# Reading an antibody interface with a Mesorhizobium KTSC protein

The surface this antibody Fv covers is made of several strands, their neighboring loops and a small piece of helix, with a mix of aromatic, polar and charged side chains. It belongs to a KTSC domain-containing protein from an unclassified Mesorhizobium, and the sequence shown may be just one domain.

Target sequence: MPSTLIRRTEYDPDKRILSVWLVTSGKRYEFEDVPPETFAAFRSAFAKGRYFNSHIRNQFRYRRSDS

Starting antibody: VH: EVQLVQSGAEVKKPGESLKISCKGSGYSFTSYWIGWVRQMPGKGLEWMGIIYPGNSNTRYSPSFQGQVTISADKSISTAYLQWSSLKASDTAMYYCARVKWIGMEYTFYDYWGQGTLVTVSS VL: QSVLTQPPSVSGAPGQRVTISCTGSSSNIGPDQHVHWYQQLPGTAPKLLIYGDDKRASGVPDRFSGSKSGTSASLAITGLQSEDEADYYCQSYDVSLRADVFGGGTKLTVL

The predicted pose of the binder on its target:
Amino acid sequence: MPSTLIRRTEYDPDKRILSVWLVTSGKRYEFEDVPPETFAAFRSAFAKGRYFNSHIRNQFRYRRSDS
Amino acid sequence: EVQLVQSGAEVKKPGESLKISCKGSGYSFTSYWIGWVRQMPGKGLEWMGIIYPGNSNTRYSPSFQGQVTISADKSISTAYLQWSSLKASDTAMYYCARVKWIGMEYTFYDYWGQGTLVTVSS
Amino acid sequence: QSVLTQPPSVSGAPGQRVTISCTGSSSNIGPDQHVHWYQQLPGTAPKLLIYGDDKRASGVPDRFSGSKSGTSASLAITGLQSEDEADYYCQSYDVSLRADVFGGGTKLTVL
Repeated sequence: MPSTLIRRTEYDPDKRILSVWLVTSGKRYEFEDVPPETFAAFRSAFAKGRYFNSHIRNQFRYRRSDS
Repeated sequence: EVQLVQSGAEVKKPGESLKISCKGSGYSFTSYWIGWVRQMPGKGLEWMGIIYPGNSNTRYSPSFQGQVTISADKSISTAYLQWSSLKASDTAMYYCARVKWIGMEYTFYDYWGQGTLVTVSS
Repeated sequence: QSVLTQPPSVSGAPGQRVTISCTGSSSNIGPDQHVHWYQQLPGTAPKLLIYGDDKRASGVPDRFSGSKSGTSASLAITGLQSEDEADYYCQSYDVSLRADVFGGGTKLTVL
């Protein structure tokens, strides 16, 4: 269920950073080196939470922040 | 029992190429990043880079970018570290290590290979 | 040189307490960047000791503890034993370098 895991997403195509705000932690996770085609697939996924866990979560390094 | 088994020690001359290996077993190889760490004789640990074998996403330390190639062959659960032209200053112990996640909060190197000693001398 | 700064050596007598510091910056140690510690016994590969600032890896005695404050982290060892003689490394992720970084290492001598 997308709304139970992911609150918000943003993508910076110049820096190739995908930001995901998780409901459980309340934190922003900035995934590094995410190709534009990966973001396009993520944006188009019917089950965004499932896509995230399968294709994003463990496949890119990330940093966390409160914002 | 997670294991990372590295290829044996190498004695090489400057200018020669070399490819050393790190074979993972006891876990889903394509689901964990593998990092490479250099330790020069009598010195500390230096992070060289990391690869996610599932999609070949690779990141190098700025100090090692262009100096080595990190790759993986997921069909045989093996990661590689490779030089096209060795220098005497490449003499060191090289470790591979697996990245573990706990939630979206903790990431760290939970299992390490035994190391591969590379000696480069004329 | 190391992005994370550790003292080159520390020493203590058996039974005593020692601490090993790890000093970084806001790009690698802070509220959202965790510090991990590795023990390297002589002639062996590094082994995970502490993860997530203060959590012990499986099998690590509770006389090992970690903490983080500001842009620094600390490893404490109480009840010091001769088998604790090793090199100790802190490690974190540096968001500016987009790289894992290790401290320079601390040699612990037990006398």

Numbering runs sequentially along each chain, with no antibody scheme applied. All structures and binding outcomes here come from computation, not measurement. Each mutant is compared with the baseline, the best design up to that point.

## 1. Heavy-chain M104L

What happens when leucine replaces methionine in CDR-H3?

Heavy-chain M104L is less likely to bind, by the model. It trades a flexible hydrophobic side chain for a branched one, but neither antibody is placed reliably on the target, so contacts cannot explain the result.

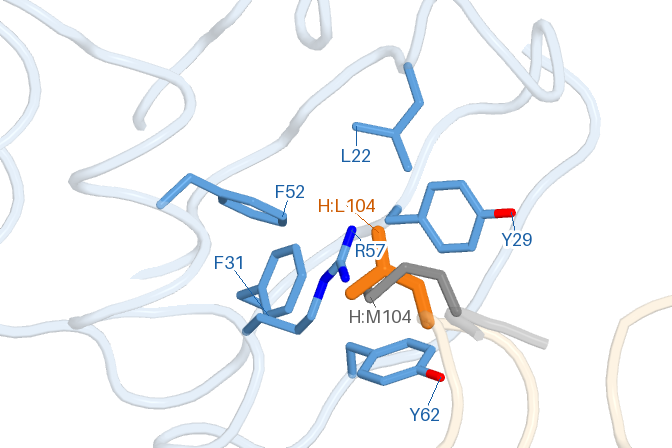
Heavy-chain M104L, with the old side chain in gray, the new one in orange, and target L22, Y29, F31, F52, R57 and Y62 in blue. These views use one predicted model apiece and draw its polar contacts as dashes; a bond that most other predictions lack is treated as absent in the text.

## 2. Heavy-chain N57Y

How does tyrosine fare in place of a CDR-H2 asparagine?

Heavy-chain N57Y is predicted to bind more weakly. A small amide becomes a large aromatic ring, but the docking is uncertain before and after, leaving the cause open.

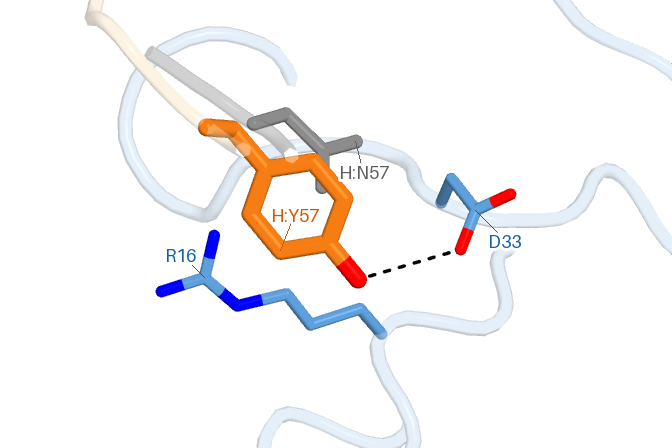
Heavy-chain N57Y with target R16 and D33, the old binder superimposed on the new pose.

## 3. Heavy-chain W101Y

What follows from exchanging one aromatic residue for another in CDR-H3?

The model makes heavy-chain W101Y less likely to bind. Tyrosine is smaller than tryptophan and adds a hydroxyl, but neither version has a dependable pose in which to interpret that difference.

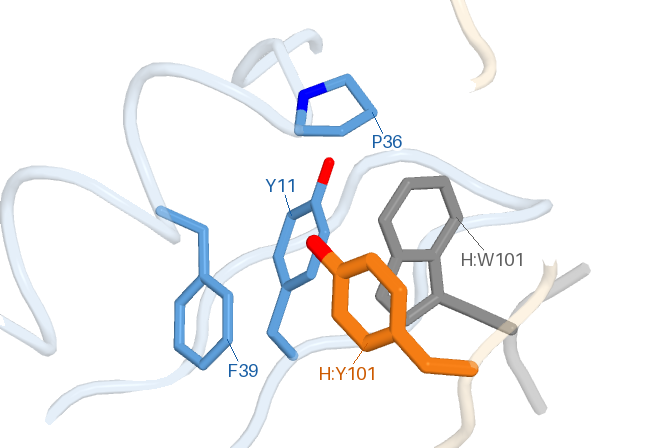
Heavy-chain W101Y with target Y11, P36 and F39, the old binder superimposed on the new pose.

## 4. Heavy-chain N57Q

Does the length of this CDR-H2 amide matter?

Weaker binding is predicted for heavy-chain N57Q, which adds a methylene group. The antibody's placement is again too uncertain to supply a reason, and the starting design remains the baseline.

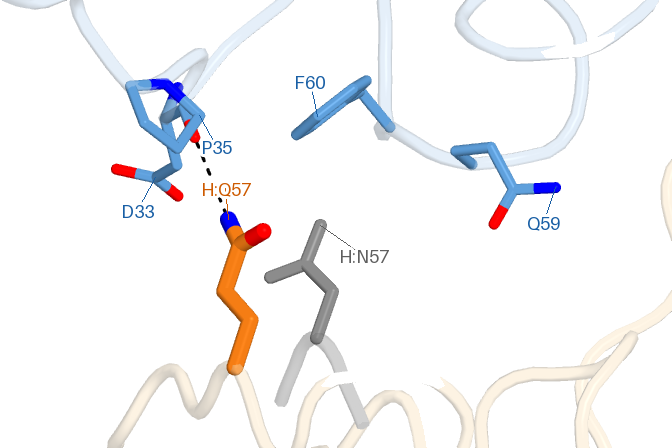
Heavy-chain N57Q with target D33, P35, Q59 and F60.

## 5. Heavy-chain V99L

What does a slightly larger aliphatic residue do at the base of CDR-H3?

Heavy-chain V99L is far more likely to bind, by the model, and becomes the baseline. The antibody now takes a credible pose, in which the leucine only grazes target R61. So slight a contact hardly explains so large a change. Leucine may instead help shape the loop for docking.

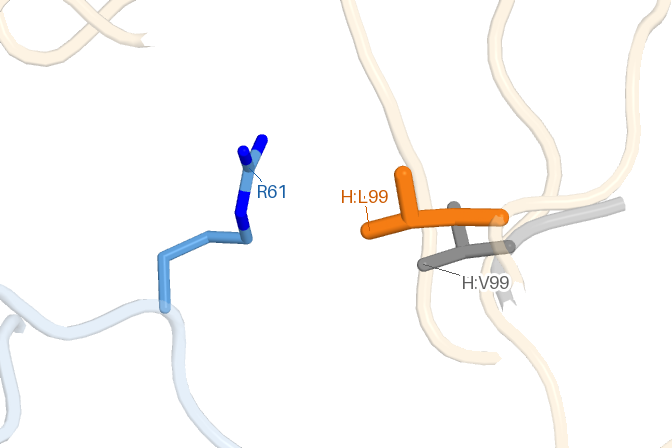
Heavy-chain V99L with target R61.

## 6. Heavy-chain W101Q

How does a flexible amide compare with tryptophan in CDR-H3?

Heavy-chain W101Q leaves predicted binding about the same and is not kept. Tryptophan rests against target N58, whereas glutamine hydrogen-bonds to N58 and leans on target Y62. The large ring appears dispensable, though the new contacts bring no clear net gain.

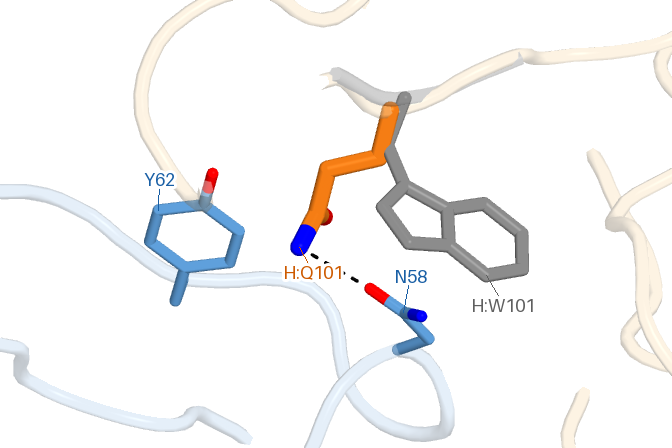
Heavy-chain W101Q with target N58 and Y62.

## 7. Heavy-chain W101N

What about a shorter amide at the same position?

Heavy-chain W101N is predicted to bind more tightly and joins V99L in the baseline. Asparagine keeps the contact tryptophan made with target N58 and adds a hydrogen bond to target Y62. It may fit between these residues with less conformational cost than the longer glutamine.

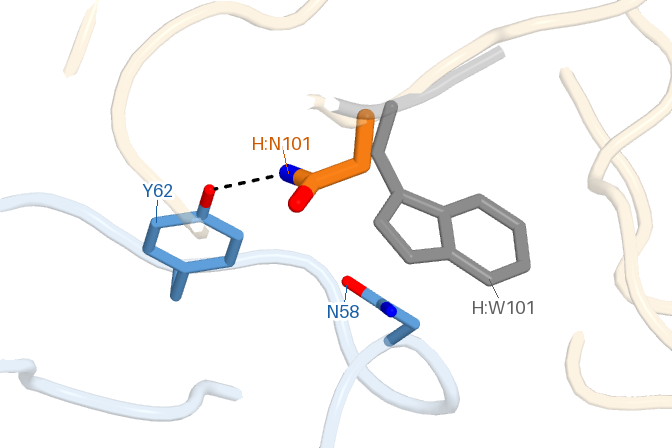
Heavy-chain W101N with target N58 and Y62.

## 8. Heavy-chain E105W

What is the effect of turning a CDR-H3 glutamate into tryptophan?

Heavy-chain E105W is predicted to destabilize the complex. Glutamate lies against target R64. Tryptophan retains that contact, reaches target S25 and K27, and adds a backbone hydrogen bond to R64, while heavy-chain N101 gains a hydrogen bond to target N58.

The added contacts do not account for the decline. A plausible reason is that this polar, positively charged patch suits an acid better than a bulky ring.

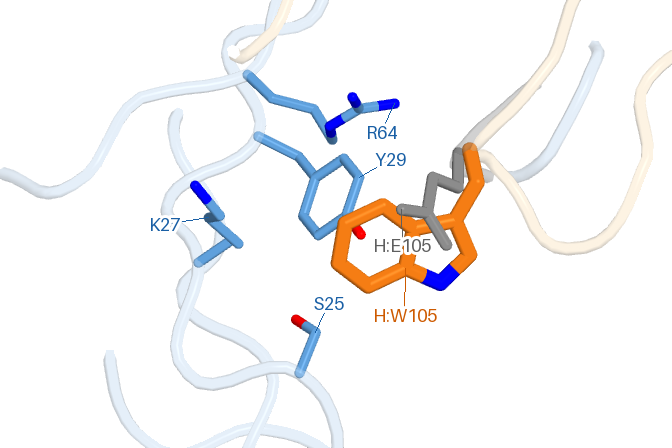
Heavy-chain E105W with target S25, K27, Y29 and R64.

## 9. Heavy-chain W33Q

How does the complex respond when the CDR-H1 tryptophan becomes glutamine?

Heavy-chain W33Q is predicted to bind far more weakly. Both residues hydrogen-bond to the backbone of target N58, but only tryptophan spreads across target Q59, F60 and R61. Heavy-chain N57 also loses its hydrogen bond to the target Q59 backbone.

New contacts from heavy-chain L99, N101 and E105 do not compensate, which suggests that the broad ring anchors this target loop.

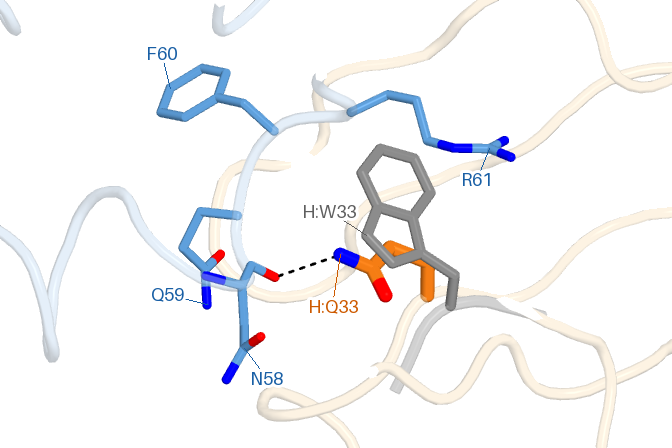
Heavy-chain W33Q with target N58, Q59, F60 and R61.

## 10. Heavy-chain N55Q

What comes of lengthening another CDR-H2 asparagine?

By the model, heavy-chain N55Q is less likely to bind. Asparagine only brushes target Q59, while glutamine sits against it and forms a hydrogen bond. Heavy-chain Y52 also gains contact with target N58, and heavy-chain L99 with target R61. These gains leave the outcome unexplained.

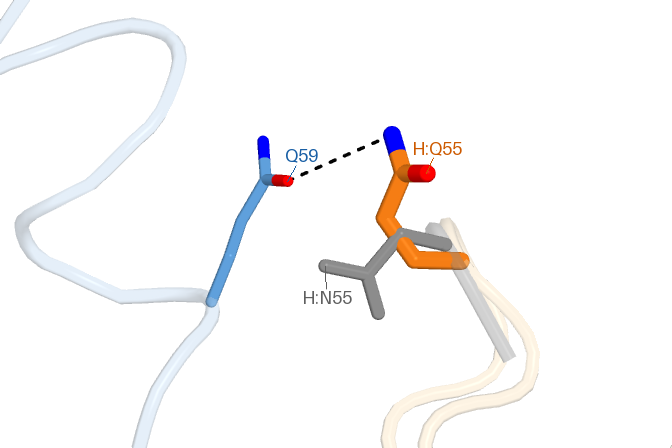
Heavy-chain N55Q with target Q59.

## 11. Heavy-chain N55F

How does an aromatic ring do at that position?

The prediction for heavy-chain N55F is weaker binding. Where asparagine scarcely reached target Q59, phenylalanine contacts both Q59 and F60. Heavy-chain Y52 meets target N58, and heavy-chain E105 gains a backbone hydrogen bond to target R64.

Both larger replacements add contacts yet fare worse, so this position may prefer a small side chain.

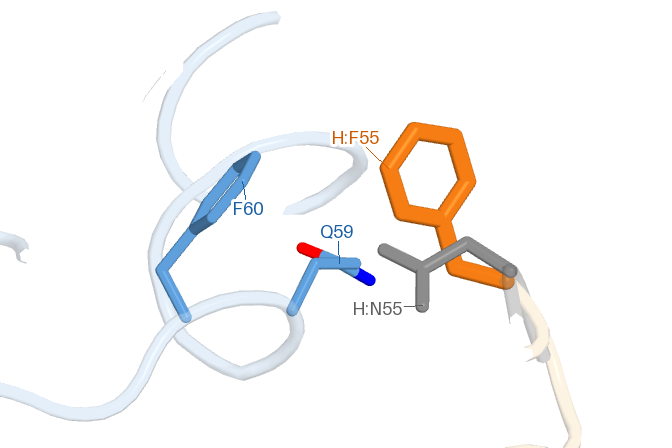
Heavy-chain N55F with target Q59 and F60.

## 12. Light-chain R98E

What does reversing a charge in CDR-L3 do?

Light-chain R98E is predicted to destabilize the complex. Arginine lies along target E32 and forms a salt bridge with target D33. Glutamate still touches E32 but loses the bridge and brings negative charges together. The salt bridge from heavy-chain R59 to target D33 disappears too. This acidic patch probably calls for a positive partner.

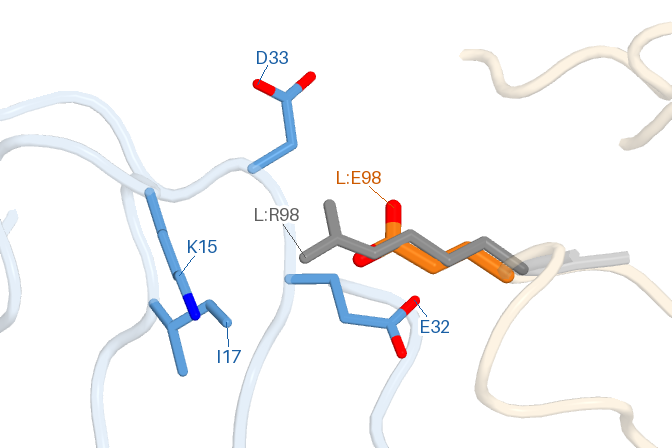
Light-chain R98E with target K15, I17, E32 and D33.

## 13. Heavy-chain M104L

How does this CDR-H3 leucine fare once the baseline carries heavy-chain V99L and W101N?

Predicted binding is essentially unchanged by heavy-chain M104L, so methionine stays. Methionine nestles among target Y29, F31, F52, R57 and Y62, with a backbone hydrogen bond to Y62. Leucine preserves all of this except the F31 contact, and heavy-chain N55 gains a hydrogen bond to target Q59.

This largely aromatic pocket seems to accept either hydrophobic residue. The same mutation was unfavorable in the starting design, so its effect depends on the background.

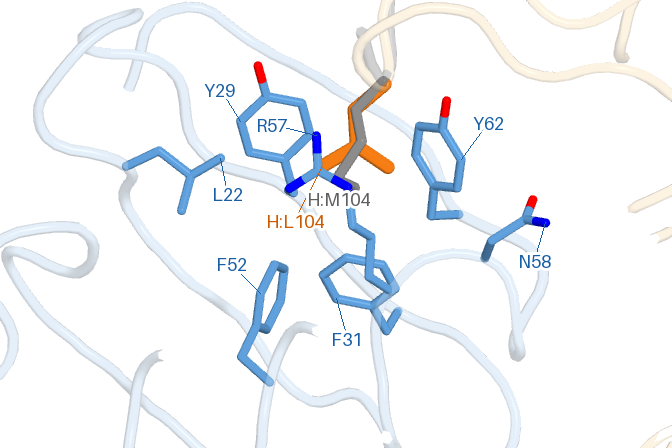
Heavy-chain M104L with target L22, Y29, F31, F52, R57, N58 and Y62.

## 14. Heavy-chain N101H

What happens when histidine takes the place of the CDR-H3 asparagine?

Heavy-chain N101H is about as likely to bind as the baseline, by the model, and asparagine is retained. Histidine keeps the contact with target N58 but lacks the hydrogen bond to target Y62. That bond alone is therefore unlikely to explain asparagine's advantage over tryptophan, and a compact polar shape may matter more.

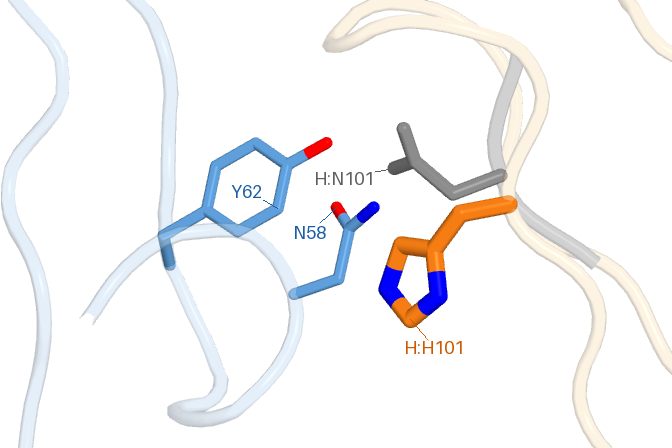
Heavy-chain N101H with target N58 and Y62.

## 15. Heavy-chain T107E

What results from replacing a CDR-H3 threonine with an acid?

Heavy-chain T107E is predicted to stabilize the complex and is carried forward. Threonine hydrogen-bonds to target Y62. Glutamate gives up that bond but stays against the tyrosine and forms a salt bridge with target R61, while heavy-chain E105 gains a backbone hydrogen bond to target R64. The new charge pair is the likeliest source of the gain.

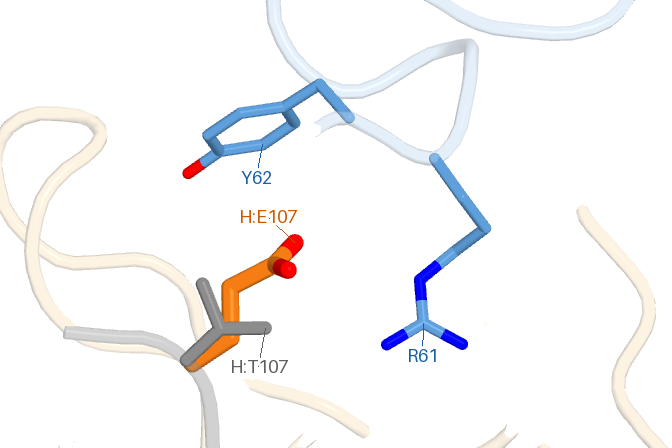
Heavy-chain T107E with target R61 and Y62.

## The resulting design

The best design of the series carries heavy-chain V99L, W101N and T107E. By the model, it is far more likely to bind than the start, and its interface is predicted with confidence.

Final antibody: VH: EVQLVQSGAEVKKPGESLKISCKGSGYSFTSYWIGWVRQMPGKGLEWMGIIYPGNSNTRYSPSFQGQVTISADKSISTAYLQWSSLKASDTAMYYCARLKNIGMEYEFYDYWGQGTLVTVSS VL: QSVLTQPPSVSGAPGQRVTISCTGSSSNIGPDQHVHWYQQLPGTAPKLLIYGDDKRASGVPDRFSGSKSGTSASLAITGLQSEDEADYYCQSYDVSLRADVFGGGTKLTVL

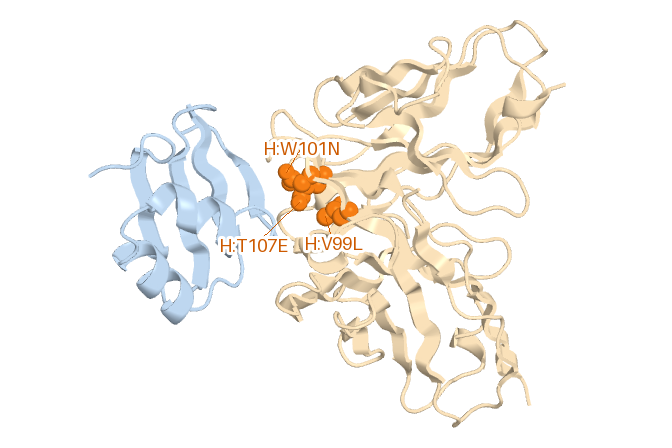
The whole final complex, with the target in pale blue, the binder in pale orange and the side chains that differ from the start as orange spheres.

## What this target wants from a binder

The predictions favor hydrophobic anchors surrounded by matched charges. Heavy-chain W33 lays a broad aromatic face across target Q59, F60 and R61, supported by heavy-chain Y52 and N57 at Q59. Heavy-chain position 104 occupies the pocket around target Y29, F52 and Y62, where methionine and leucine do comparably well once the antibody has a settled pose.

For charge, the predictions favor basic residues opposite target E32 and D33, supplied by heavy-chain R59 and light-chain R98. Acids suit the basic sites: heavy-chain E107 and light-chain D100 pair with target R61, light-chain D32 pairs with target K27, and heavy-chain E105 lies by target R64.

Elsewhere in the heavy chain, the model prefers leucine to valine at 99, a compact polar residue such as asparagine or histidine at 101, and the small asparagine at 55. The changes it disfavors include removing the ring at heavy-chain 33, placing an acid at light-chain 98, and adding bulk at heavy-chain 55 or 105, even when that bulk makes more contacts.